# Nanobody substitutions against a bacterial DUF4886 domain-containing protein

Target sequence: MSIVLLNVLFIGNSHTYLNYMPRMLSTLVASEDRGFELAVDQCTGEGAGLAWHWENSPTRDAIREKAWDYVVLQDRSGGPLEEPDSFVRHAGLLDKEIRKKNAKTMLFLTWAKRSRPDTQAAIADAYKMTAHKLHAVLVPVGLAWETIHRIDPGIELYHQDGRHANPTGSYLTACVFYSVMFNTSPEGLTGSFHYKGKVWVNLEKGRASLLQKVAWKTVSTLHTLYGLP

Starting nanobody: EVQLVESGGGQVETGGSLRLSCQASGSISSIFVLAWFRQRPGKEREFVATILDDGDYKTYGSSVKGRFTISRDNAKSTVYLQMNSLKPEDTAVYYCYAYLLLYSSWGQGTQVTVSS

Backbone model:
């Protein structure tokens, strides 16, 4: 049985790289004997949005550097709200470069700040409309976060700053990416992530199961009801 | 839209038990999340318990864990909250909640009063 290696480039900022979220995703894939491995790489900058990445020649060079299966685009957290036209335009510019390499564009639908849960719908609308326009793959992370907030407030997903993810938030994020990439539930996969001599995540089975189910339910429901890729 | 009607509230002594019921309009088998929340006097509404569509995952607020049990009966379109070892601080209006990702529904609430 051969192993299929999938190459994934993440383009974003701290909402992508904190807690080694891309590595959590590759660990989830490795914990299941599906015949796949992920090789993850990233182009990130502190507070960077898509406009910044478009102007950043290392980002464009990384897109061209090898044959990616997926390239993930994450705008700065305020971008879809404050500058929606810039978000759409720069996602489109990067998508053209990604498609030249026959890669699939993924849009990382981010979460609202803890203090502004009312903004999640607008963030989601911006990402949904852009995914539809570009025929890109939507990764509805912020909607999975919102679901957890509604149904189990005892689960904290934010860092103490109410903006960034804590390790549990990054784990849920990785579960959503898994659900999208493989079009299947991450239930039964590892709830533990150990990296660089530290235990980042070691979830109780029930909590891991909840995050996994919410990730899959979000992905499957959204794809079924809205006809999104 | 799912309509939710709670029942089973009332007055009970400390240490007593009550069972709340929440009747849904239509089938609950497709409802992803069913939950109970409560609003104690002078407090914000707070989480009590959640049960997912497969019935296997249940979670509880820390103040009720070990004393309360959530369950669902899909054939009767009903979710239950079994409340044991009741304390005066459990006095609240208890709300049934359904979440279907596209929308959510709240019941009207049922009063539970625990006397010392």

The site on this DUF4886 protein includes helical residues T147, R150 and I151, the adjoining loop residues D152 and P153, and a helical stretch from G206 to L225. Both chains are numbered sequentially, without an antibody numbering scheme. All structures and outcomes here are computed predictions and may differ from real binding.

Each design modifies the incumbent, the best design so far, and is compared with it. Substitutions are always in the nanobody.

## Y99D

What happens when CDR3's Y99 becomes aspartate?

The predicted effect is neutral, so the starting nanobody remains the incumbent. Y99 hydrogen-bonds to target T147 and packs against T147 and R150, whereas D99 forms a salt bridge with R150. The nanobody's L102 also loses contact with target L225. The new charge pair may roughly repay what is lost.

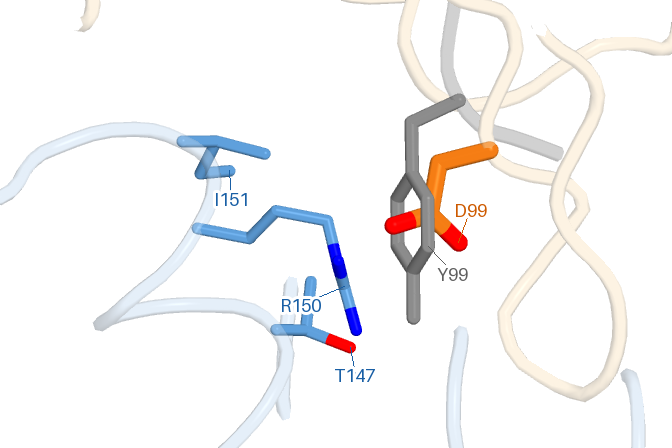
Y99D beside target T147, R150 and I151, with the old side chain gray, the new one orange and target residues blue. Each close-up shows one of several predicted models, with close polar atoms joined by dashes; the text goes by what most predictions agree on, which may be fewer bonds.

## V33A, Y99D and S104N

How does Y99D fare alongside V33A in CDR1 and S104N in CDR3?

The predicted gain is large, and all three substitutions carry forward. D99 again pairs with target R150 and now also touches I151. A33 keeps valine's contact with I151, while residue 104 only grazes R150 before and after. A smaller residue 33 may let the loops settle around I151, but no single substitution can be credited.

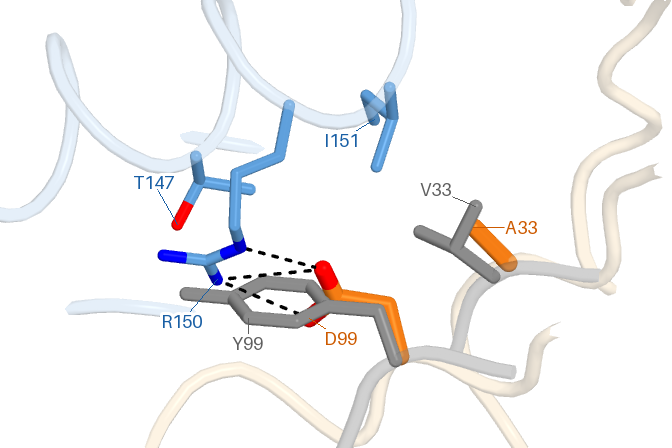
Y99D and V33A with target T147, R150 and I151.

## F32D

What does aspartate do in place of CDR1's F32?

It is predicted to destabilize the complex greatly and is discarded. F32 lies against target T147, K213, V214 and K217; with D32, no reliable binding arrangement emerges. The lysines might seem to invite an acid, but their long hydrocarbon stems, together with V214, probably favor a nonpolar partner.

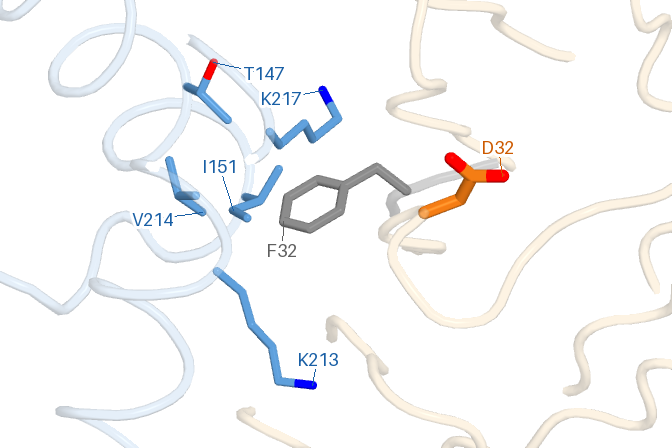
F32D with target T147, I151, K213, V214 and K217.

## T50F

How does the complex respond to phenylalanine at CDR2 position 50?

The predicted effect is strongly negative, so T50 stays. Threonine packs against target I151 and hydrogen-bonds to its backbone. Phenylalanine cannot make that bond and may be too bulky; the nanobody can no longer be placed with confidence.

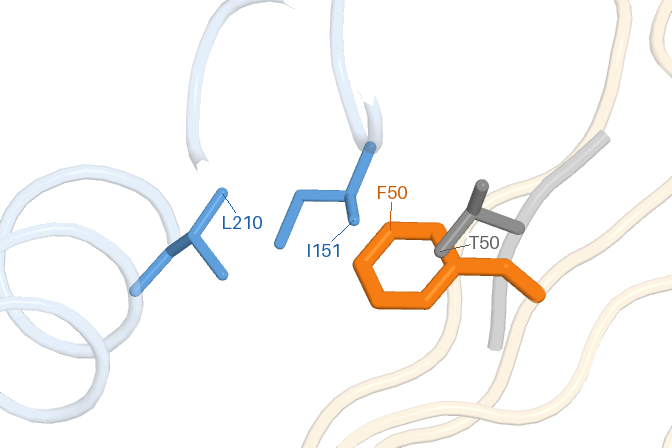
T50F with target I151 and L210.

## F32L, L52Y and L102E

What follows from one substitution in each CDR: F32L, L52Y and L102E?

A large predicted loss leaves the incumbent in place. The model finds no dependable complex, so the new contacts are unknown. The substitutions disturb F32's patch around target V214, L52's contact with L210, and L102's with T221 and L225. Any of the three could be responsible.

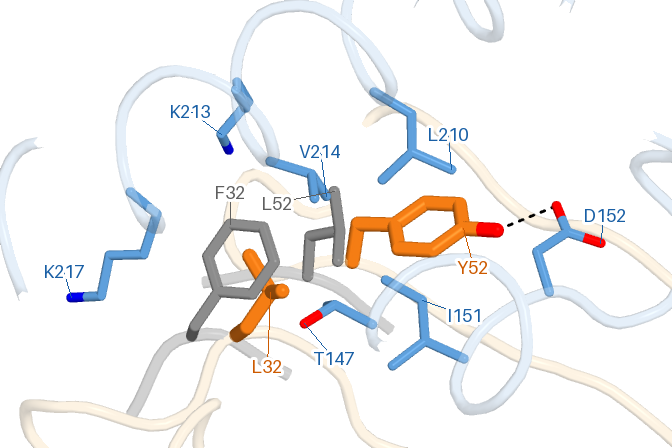
F32L and L52Y with target residues including I151, L210, V214 and K217.

## F32W, L52M and L102I

What if those positions take tryptophan, methionine and isoleucine?

This design is predicted to destabilize the complex and is set aside. W32 keeps target T147 and K217 but loses K213 and V214. M52 adds I151 and K213 to its L210 contact, I102 holds L225 but releases T221, and the nanobody's L101 gains T218. Nonpolar character alone seems insufficient, though the three effects cannot be separated.

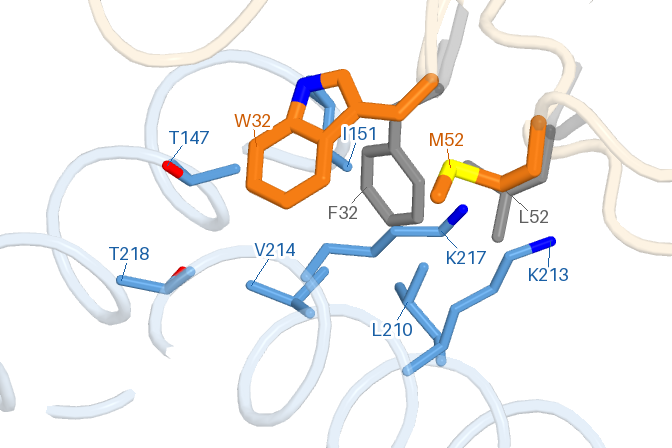
F32W and L52M with target residues including T147, I151, L210, K213 and K217.

## L102T

What comes of threonine at CDR3 position 102?

The predicted effect is positive, and T102 joins the incumbent. Leucine touches target T221 and L225, while the smaller, more polar threonine touches only L225. The nanobody's D53 also loses its salt bridge with K217, and L101 leaves T221. These lost contacts do not explain the gain.

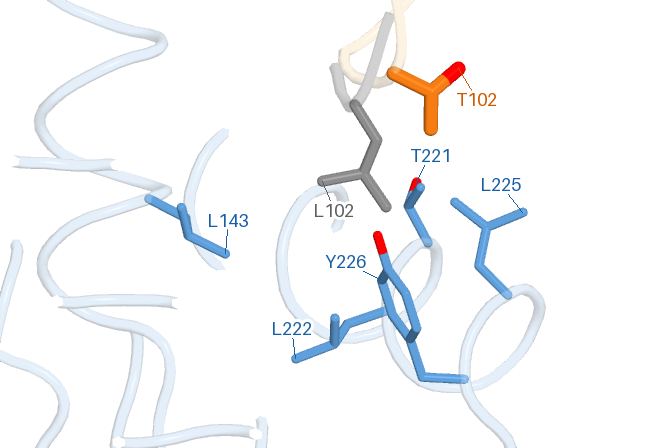
L102T with target T221, L222, L225 and Y226.

## F32M

How does methionine compare with F32 in CDR1?

It brings a predicted loss, so F32 is retained. In this incumbent, the ring rests on target I151, V214 and K217, whereas M32 touches T147 and K217. Elsewhere, the nanobody's L101 gains T218 and its D54 moves away from E187. A flexible chain may cover the I151 and V214 patch less well than a flat ring.

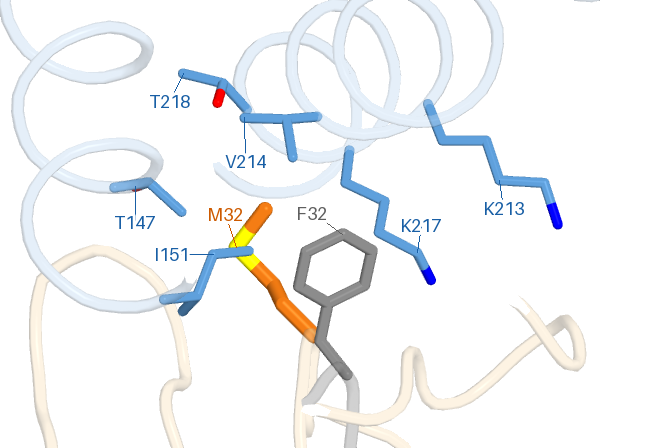
F32M with target T147, I151, V214 and K217.

## F32Y

What about tyrosine at the same position?

The predicted loss is large, and the incumbent stands. Y32 keeps target V214 and K217 but loses I151. Since tyrosine adds only a hydroxyl, the likely cost is fitting that polar group into a snug, nonpolar spot.

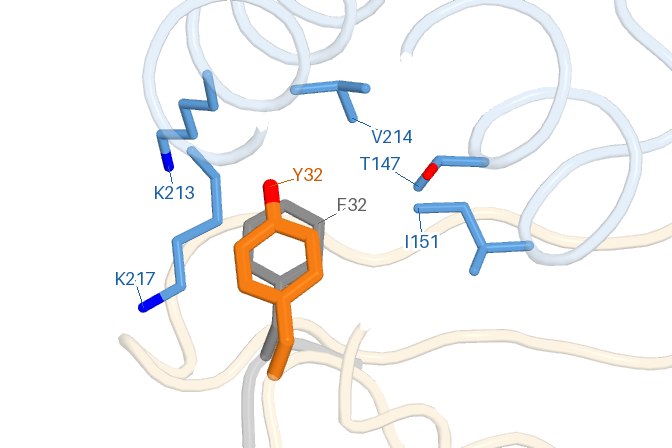
F32Y with target I151, V214 and K217.

## L101G

What happens when CDR3's L101 becomes glycine?

The substitution is predicted to destabilize the complex and is dropped. Leucine packs against target K217, while glycine only brushes K217 and T221. Removing the side chain probably uncovers the lysine's stem and may loosen the loop.

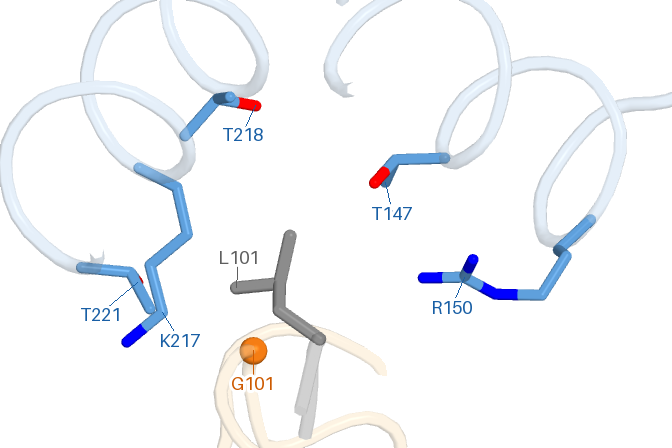
L101G with target K217, T218 and T221.

## F32I, A33W and Y57F

How do F32I and A33W in CDR1 combine with Y57F in CDR2?

Their predicted effect is strongly negative, and none is kept. No trustworthy complex is modelled. In the incumbent, F32 and A33 both touch target I151, and Y57 lies against G206 and L210. Tryptophan could crowd I151, but losing the F32 ring or the Y57 hydroxyl may also matter.

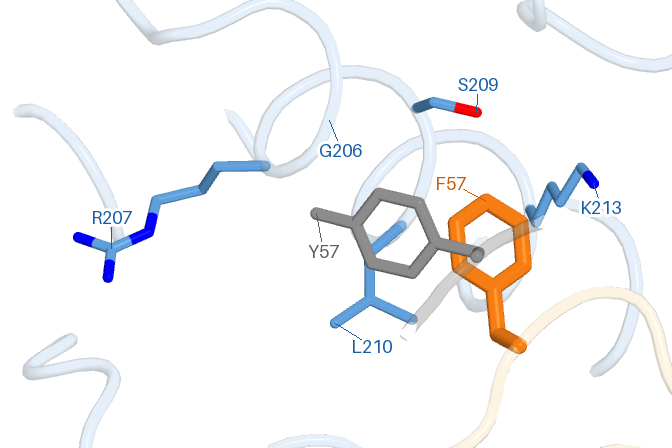
Y57F with target G206, S209, L210 and K213.

## T50S

What does serine do at CDR2 position 50?

It produces a large predicted loss, so the incumbent is unchanged. S50 keeps the hydrogen bond to the target's I151 backbone but no longer packs against that residue. The nanobody's D99 loses I151 too, although its F47 gains that contact amid other shifts. Threonine's methyl group seems to help seat I151.

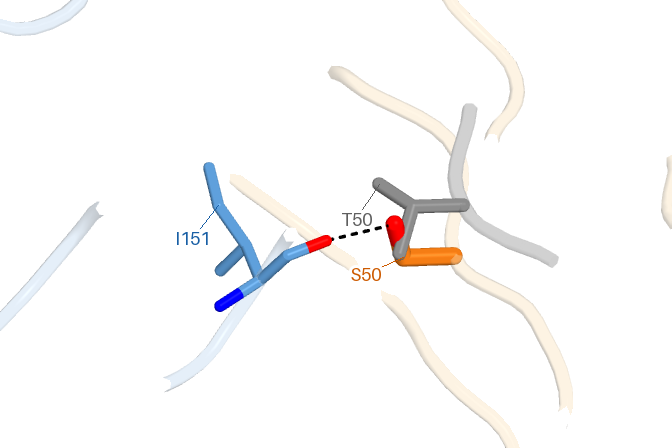
T50S with target I151.

## T50I

And what does isoleucine do there?

It is predicted to destabilize the complex greatly, and T50 remains. I50 packs against target I151 but cannot hydrogen-bond to its backbone, and the nanobody's A33 loses I151. New salt bridges from D53 to target K213 and K217 do not compensate. Together, the variants suggest that position 50 needs both hydroxyl and methyl in a compact side chain.

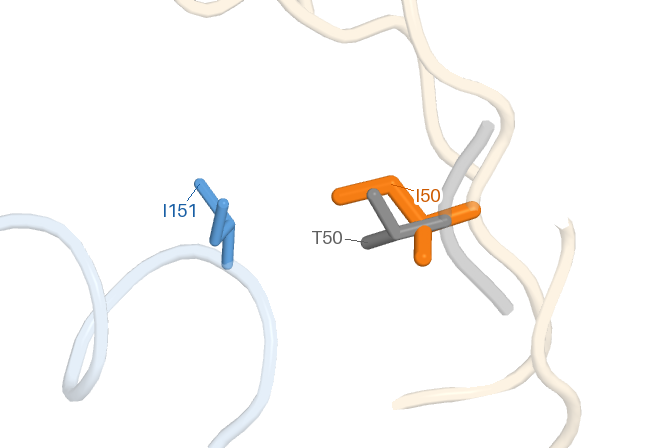
T50I with target I151.

## T50I, D53W and T59N

How does T50I fare with D53W and T59N, also in CDR2?

The result is a predicted loss, milder than for T50I alone, and the design is discarded. I50 again lacks the backbone bond to target I151. W53 lies against K213 and K217, where aspartate only grazes K217, and N59 preserves threonine's hydrogen bond and packing with D152. Tryptophan's extra coverage may soften the loss, but its effect is not isolated.

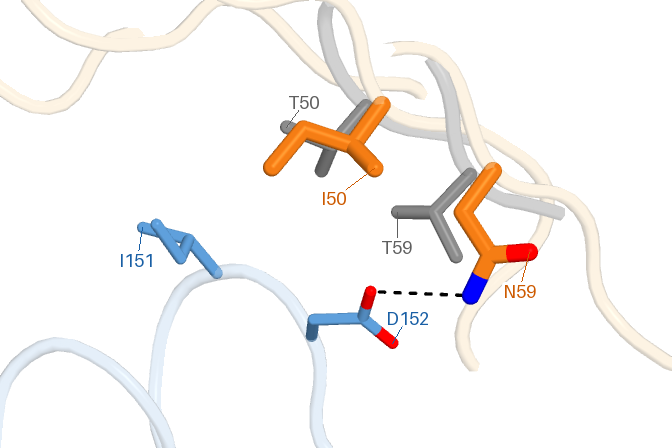
T59N and T50I with target I151 and D152.

## Y57T

What happens when CDR2's Y57 becomes threonine?

This is predicted to stabilize the complex, making it the new incumbent. Tyrosine touches target G206 and L210; threonine touches S209, L210 and K213. Nanobody framework residues F37 and F47 gain P153 and D152 respectively, and L52 gains K213, while T50 and T59 lose their packing against I151 and D152. The shorter side chain may let the nanobody settle more favorably against the helix.

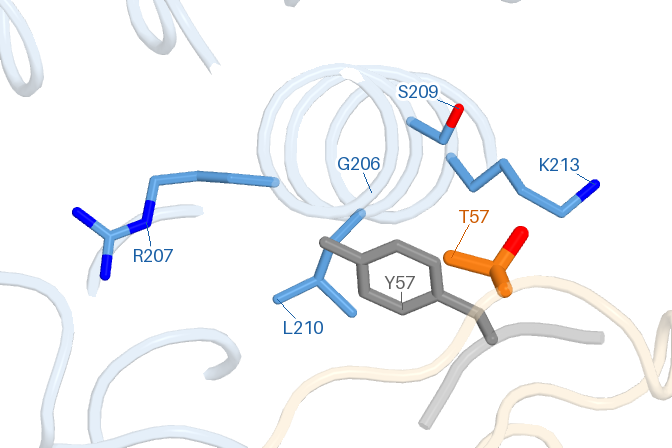
Y57T with target G206, S209, L210 and K213.

## D54N

What does removing the charge at CDR2 position 54 do?

The predicted effect is negligible, so D54 stays. Aspartate forms a salt bridge with target K213 but sits near the like-charged E187. Asparagine keeps the packing against K213 and sheds both charge interactions, which may cancel. The nanobody's T57 also trades its K213 contact for a hydrogen bond to S209.

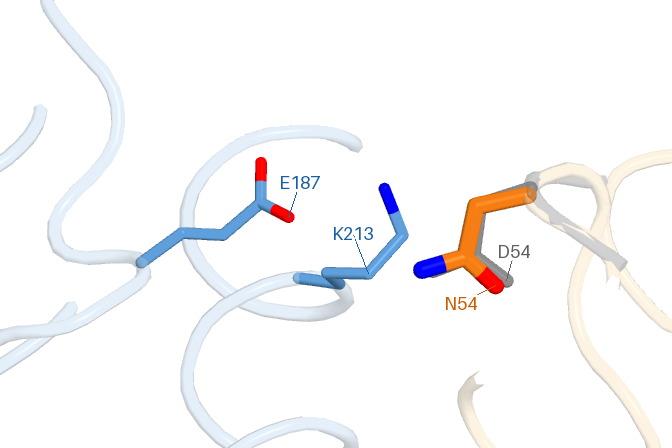
D54N with target E187 and K213.

## D56V, T102Y and N104S

What follows from D56V in CDR2 with T102Y and N104S in CDR3?

Predicted stability is about the same, and the incumbent holds. Residue 56 has no consistent target contact in either form. T102 only skims target T221 and L225, as N104 does R150, and neither replacement makes a lasting contact. These positions appear peripheral in this incumbent.

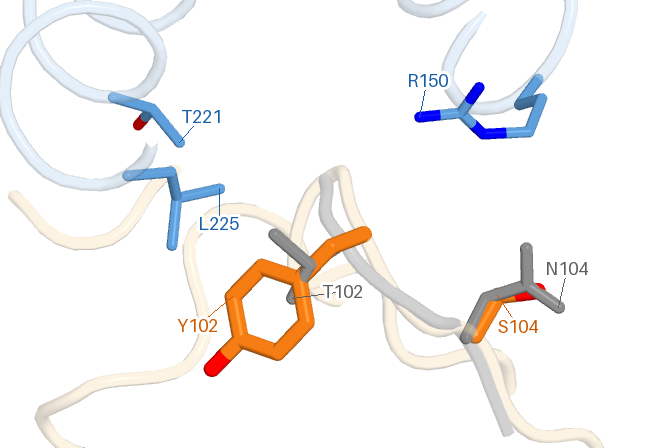
T102Y and N104S with target R150, T221 and L225.

## The resulting nanobody

The best design carries V33A, Y57T, Y99D, L102T and S104N. It shows a large predicted gain over the start and has a confidently modelled interface.

Final sequence: EVQLVESGGGQVETGGSLRLSCQASGSISSIFALAWFRQRPGKEREFVATILDDGDTKTYGSSVKGRFTISRDNAKSTVYLQMNSLKPEDTAVYYCYADLLTYNSWGQGTQVTVSS

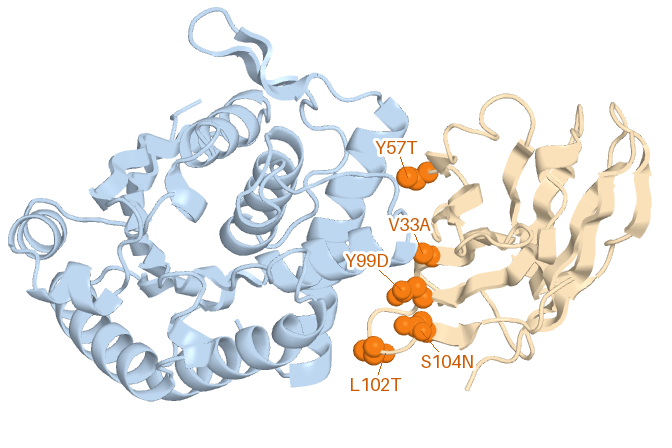
The whole final complex, with the target pale blue, the nanobody pale orange and side chains that differ from the start as orange spheres.

## What this target wants

The predictions favor close nonpolar packing around target I151, L210, V214 and the stem of K217. On the nanobody, that means phenylalanine at 32, leucine at 52 and 101, and a small residue at 33, although alanine's contribution is not isolated. Framework F37 and F47 cover target P153.

Threonine is favored at 50, even though its I151 contacts are not evident in the final model. It is also preferred to tyrosine at 57 and to leucine at 102. Among polar contacts, the nanobody's T59 hydrogen-bonds to target D152, and its D99 pairs with R150, a pairing that gives no predicted gain alone. Position 54 accepts aspartate or asparagine beside target K213.

The predictions argue against replacing F32, especially with a charged or hydroxyl-bearing residue, against shrinking or enlarging T50, and against stripping the side chain from L101. Around this site, fit appears to matter more than added salt bridges.